Interviewer: What is the target, and where is the site?

Designer: It is a DUF3298 domain-containing protein from Clostridium, possibly just one domain of it. The site spans several strands, neighboring loops and short stretches of helix.

Interviewer: The target sequence is: MAHKKRSYRVIAKKIENEHTDIMYPQFKLKPKINNLIEDMIQSLIKKEADEFLGQRNIYGKYKITLFKKNLLSIIIQCYSYLPGDDRTFNLLKSLTINIRKSCIYNFDDLFYKESDYEYIINKIILENIKDNNIPIIEEFANINKNRSFYLTEDSLVIYYELNRNSPYAFSYCIPQFSIPIDSIKNIINPKGPIRGLLRK

The starting antibody Fv is: VH: EVKLVESGGGLVQPGGSLRLSCATSGFTFGIFMMAWVRQPPGKALEWLAFINTETVFETTDYSASVKGRFTISRDNSQSILYLQMNTLRAEDSATYYCARVNPFLGIFDYWGQGTLVTVSA VL: QVLMTQTPLSLPVSLGDQASISCRSSQSLLDYEGFHVLEWYLQKPGQSPKLLIYKADVRFSGVPDRFSGSGSGTDFTLKISRVEAEDLGVYYCFQTFSRQRTFGGGTKLEIK

How should I read the results?

Designer: All structures and binding outcomes here are predictions from modelled interfaces, not measurements. Numbering runs sequentially along each chain. Antibody residues carry VH or VL; the rest are the target's.

Interviewer: What happens with VH F57Q and VL Y32D?

Designer: The modelled interaction gets weaker. VH Phe57 lies against Lys61, Tyr62, Lys63 and Gln77. Glutamine hydrogen-bonds to the Gln77 backbone but leaves Tyr62 and Lys63, while VL Asp32 meets Asn165. Losing the broad ring may matter, though either mutation could be responsible.

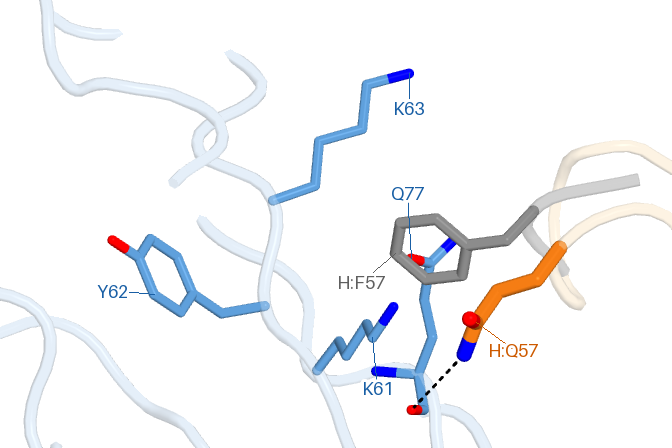
VH F57Q beside Lys61, Tyr62, Lys63 and Gln77, with the old side chain gray, the new one orange and target residues blue. Dashes in these pictures mark polar contacts in a single prediction; the text follows the consensus of the predictions, so the two can differ.

Interviewer: And VH M33F with VL S98E?

Designer: This variant is a far poorer predicted binder. VH Phe33 touches Tyr172 and Cys173, as methionine does. VL Glu98 loses serine's hydrogen bond to Asp86 and puts an acid near an acid. Repulsion is plausible, but the mutations aren't tested separately.

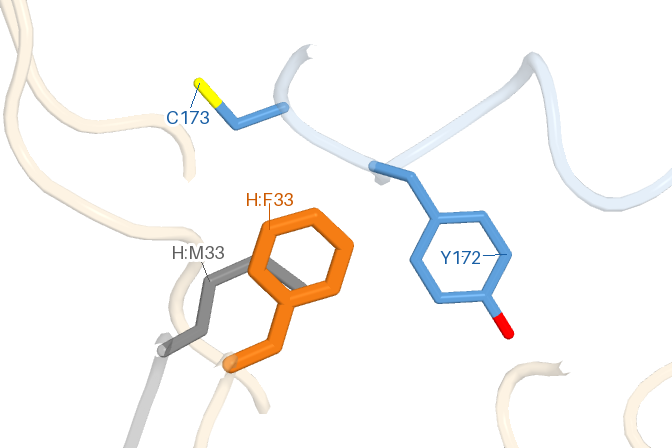
VH M33F with Tyr172 and Cys173.

Interviewer: How about VH N102H with VL R99F?

Designer: Predicted binding is about unchanged. VH Asn102 only grazes the target, whereas histidine packs against Ile134, Pro135 and Ile137 and hydrogen-bonds to the Pro135 backbone. However, VL Phe99 loses the backbone hydrogen bond to Asp86, and VH Phe104 leaves Ile134. Gains and losses may cancel.

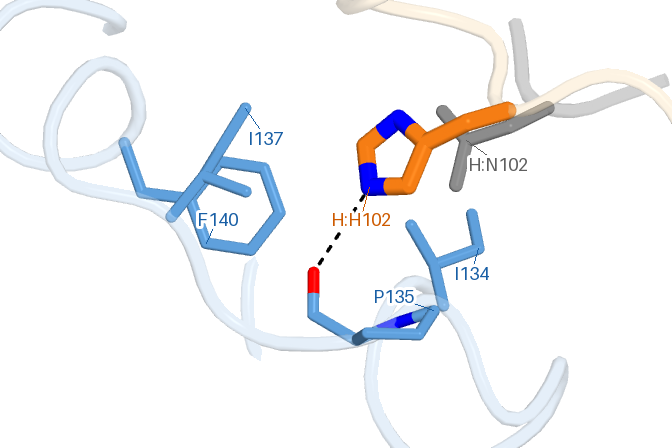
VH N102H with Ile134, Pro135, Ile137 and Phe140.

Interviewer: What do VH T55I and VL Y32R do?

Designer: They are predicted to boost binding, and both are carried into a new running best. VH Ile55 gives up threonine's hydrogen bonds to Tyr150 and Gln176 and packs against both, along with Leu92. Leucine and a tyrosine ring offer a natural surface for a hydrophobic partner. VL Arg32 reaches Pro167, where tyrosine hardly meets the target. This variant alone cannot divide the credit.

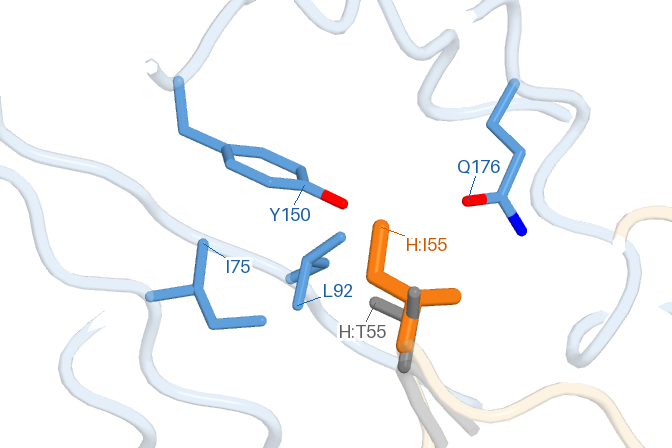
VH T55I with Ile75, Leu92, Tyr150 and Gln176.

Interviewer: From there, VH I55S?

Designer: It is computed to be unfavorable. Serine hydrogen-bonds to Gln176 but abandons Leu92 and Tyr150. I infer that covering this patch is worth more than the polar bond.

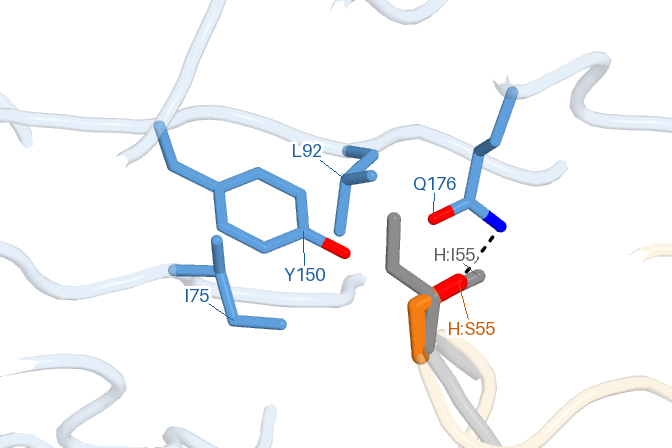
VH I55S with Ile75, Leu92, Tyr150 and Gln176.

Interviewer: What about VL R32S?

Designer: The modelled interaction holds about level, so arginine stays. Serine loses Pro167 and finds no lasting partner, at no evident cost. That points to VH Ile55 as the source of the earlier gain.

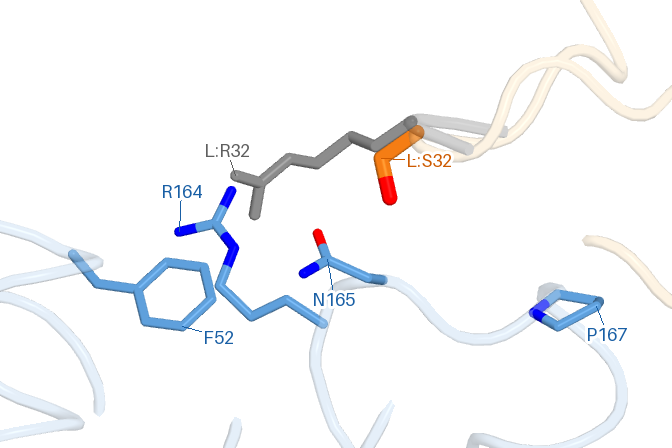
VL R32S with Phe52, Arg164, Asn165 and Pro167.

Interviewer: And VH F57Y?

Designer: It makes a poorer predicted binder. Tyrosine keeps Lys61 and Gln77 and hydrogen-bonds to the Tyr62 backbone, but no longer packs against Tyr62 or Lys63. VH Glu54 also loses its backbone hydrogen bond to Lys63. As with glutamine, a new polar bond seems a poor trade for phenylalanine's fit.

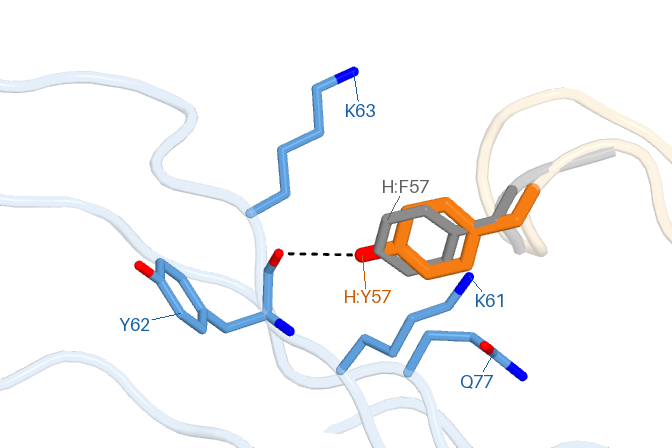
VH F57Y with Lys61, Tyr62, Lys63 and Gln77.

Interviewer: How does VH N102S fare?

Designer: The modelled interaction gets stronger, making this the running best. Serine settles against Pro135, which asparagine only brushes. Nearby, VH Phe104 gains Ile143 and Tyr160, and VH Tyr110 hydrogen-bonds to Asn133. The smaller side chain may let the loop seat more closely, so the benefit could come through its neighbors.

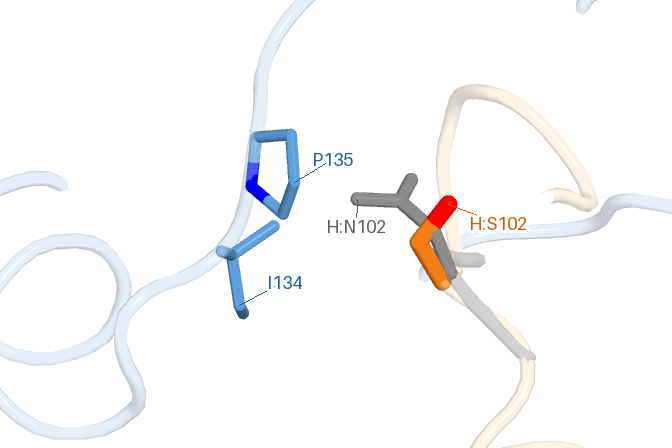
VH N102S with Ile134 and Pro135.

Interviewer: On that design, VH F32S?

Designer: This mutation is predicted to diminish binding. VH Phe32 rests on Asn132 and Ile134, and serine holds neither. Hydrogen bonds from the second VH binding loop to Gln176, Lys63 and Tyr79 also disappear, suggesting the ring helps position the wider interface.

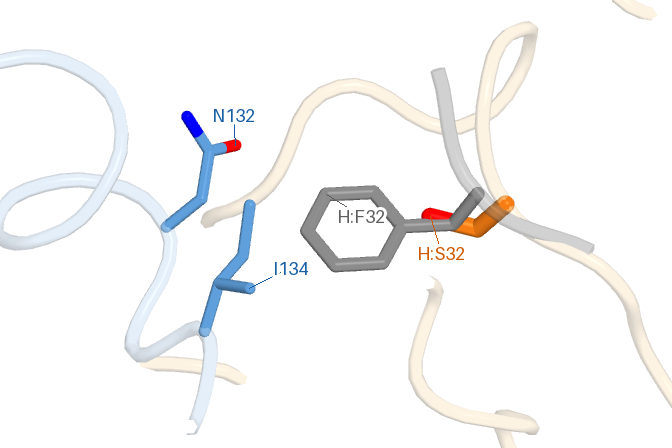
VH F32S with Asn132 and Ile134.

Interviewer: And VH F32Y?

Designer: The modelled interaction gets much weaker. Tyrosine scarcely reaches Asn132 and Ile134, and both VH Phe27 and VH Thr28 lose Asn132, despite new packing elsewhere. There may be no room for the added hydroxyl. Together with serine, this suggests a close fit for phenylalanine.

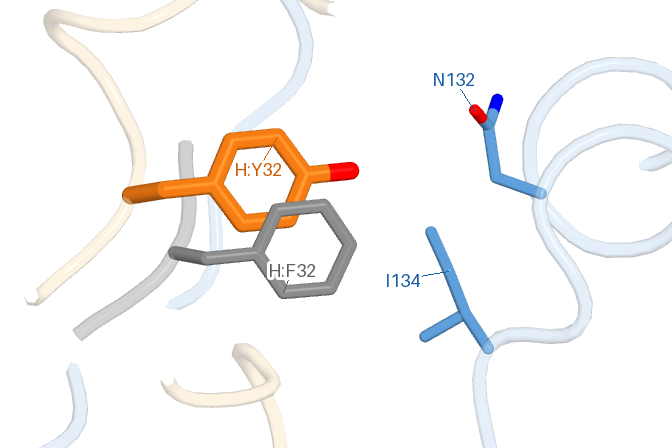
VH F32Y with Asn132 and Ile134.

Interviewer: What does VL R32S do with VH Ser102 present?

Designer: Predicted binding hardly moves. Here arginine lies against Phe52, and serine again has no stable contact. A side chain that switches partners and can be shortened so cheaply is probably peripheral.

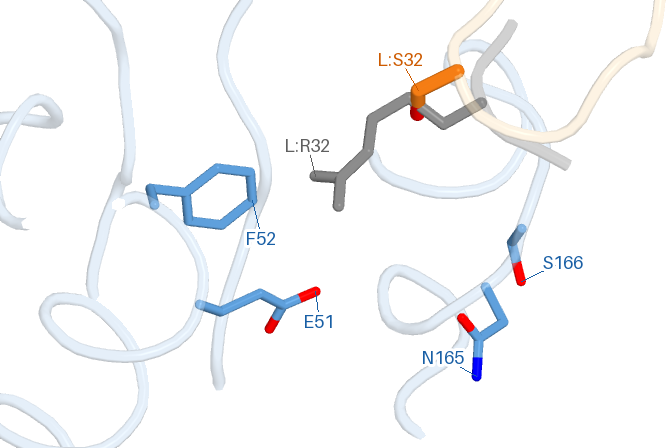
VL R32S with Glu51, Phe52, Asn165 and Ser166.

Interviewer: How about VL R99N?

Designer: It is computed to be roughly neutral and isn't kept. Asparagine retains arginine's packing and backbone hydrogen bond with Asp86, and adds a bond to that residue's backbone. Elsewhere, VH contacts with Tyr79 are lost and VL Arg32 nears the like-charged Arg164. A positive charge at VL position 99 appears dispensable.

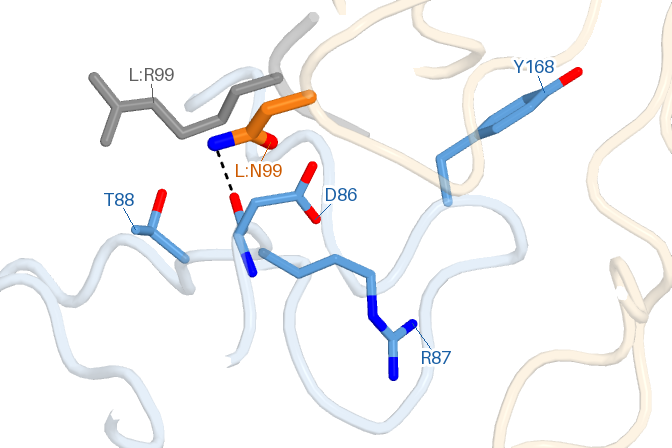
VL R99N with Asp86, Arg87, Thr88 and Tyr168.

Interviewer: What about VH I55W with VH D109Q?

Designer: The pair is computed to be strongly unfavorable. VH Ile55 by now touches Leu92, Tyr150, Tyr159 and Gln176; tryptophan keeps only Gln176. VH Gln109 hydrogen-bonds to the Asn133 backbone, where aspartate makes little contact, but VH Phe27 and VH Thr28 lose Asn132. Tryptophan may be too bulky, though its effect isn't isolated.

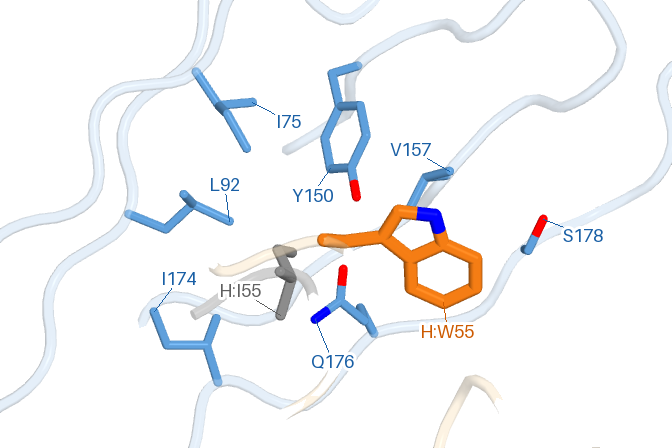
VH I55W with Ile75, Leu92, Tyr150, Val157, Ile174, Gln176 and Ser178.

Interviewer: And VL D31T?

Designer: The result is a poorer predicted binder. Threonine packs against Pro167, which aspartate only skims, so the local contacts don't explain it. Farther away, VH Phe27 and VH Thr28 lose contacts with Asn132, and VH Met33 leaves Cys173. A shift of the whole antibody may be responsible.

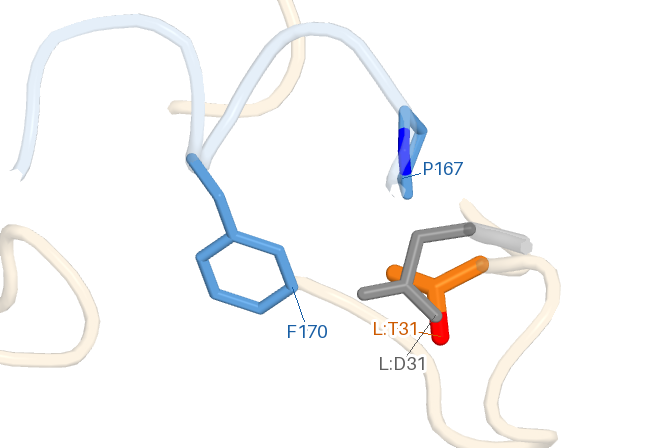
VL D31T with Pro167 and Phe170, the old binder laid onto the new pose.

Interviewer: What comes of VL F97Y?

Designer: The modelled interaction stays much the same, so phenylalanine remains. Both rings lie against Arg87, and tyrosine adds a hydrogen bond to it. That bond may only replace one the arginine could make with water.

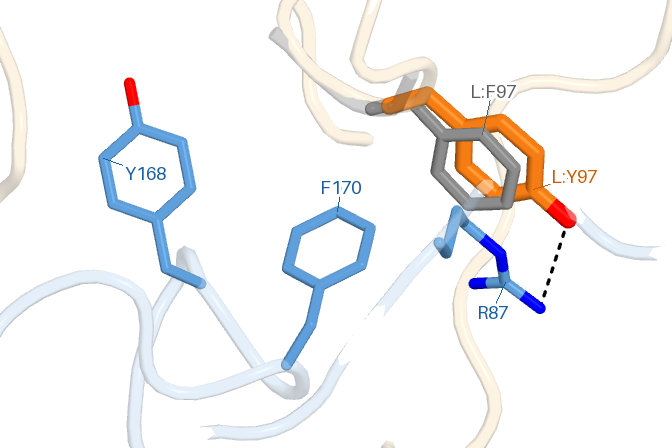
VL F97Y with Arg87, Tyr168 and Phe170.

Interviewer: And VH F104I?

Designer: It is predicted to diminish binding. Phenylalanine sits among Ile134, Ile136, Ile137, Phe140, Ile143, Tyr160, Pro175 and Phe177. Isoleucine picks up Tyr168 but loses Ile137, Ile143, Tyr160 and Phe177. Being hydrophobic seems insufficient; this pocket probably needs the ring's reach.

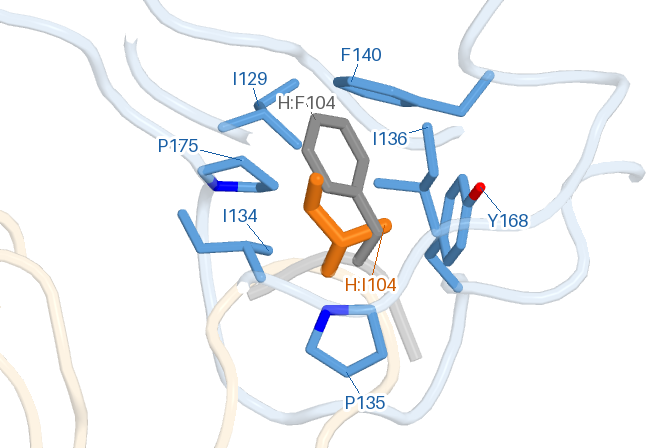
VH F104I with Ile129, Ile134, Pro135, Ile136, Phe140, Tyr168 and Pro175.

Interviewer: Which design comes out best overall?

Designer: The one carrying VH T55I, VH N102S and VL Y32R. It is a far better predicted binder than the start, with a confidently modelled interface.

Its sequence is: VH: EVKLVESGGGLVQPGGSLRLSCATSGFTFGIFMMAWVRQPPGKALEWLAFINTEIVFETTDYSASVKGRFTISRDNSQSILYLQMNTLRAEDSATYYCARVSPFLGIFDYWGQGTLVTVSA VL: QVLMTQTPLSLPVSLGDQASISCRSSQSLLDREGFHVLEWYLQKPGQSPKLLIYKADVRFSGVPDRFSGSGSGTDFTLKISRVEAEDLGVYYCFQTFSRQRTFGGGTKLEIK

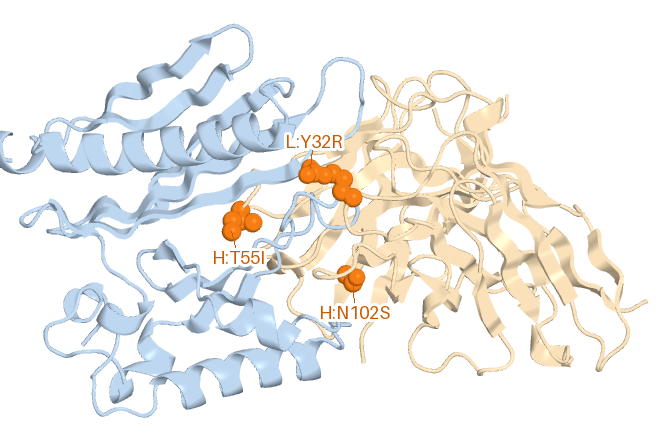
The final complex, with the target pale blue, the binder pale orange and side chains that differ from the start as orange spheres.

Interviewer: So what does this target want from a binder?

Designer: The predictions favor well-fitted hydrophobic side chains on VH: Phe104 in the pocket around Phe140 and Phe177, Phe32 against Asn132 and Ile134, Phe57 across Lys61 to Lys63, and the medium-sized Ile55 on Leu92 and Tyr150. They also favor a small serine at VH position 102, beside Pro135. The hydrogen bonds from VH Thr28 to Asn132 and VL Ser98 to Asp86 look worth preserving, as does VL Asp31, while VL positions 32, 97 and 99 tolerate some change.

The predictions argue against shrinking the hydrophobic anchors, adding a hydroxyl to VH Phe32 or VH Phe57, or trading close packing for a hydrogen bond. Less certainly, they discourage great bulk at VH position 55 and an acid facing Asp86.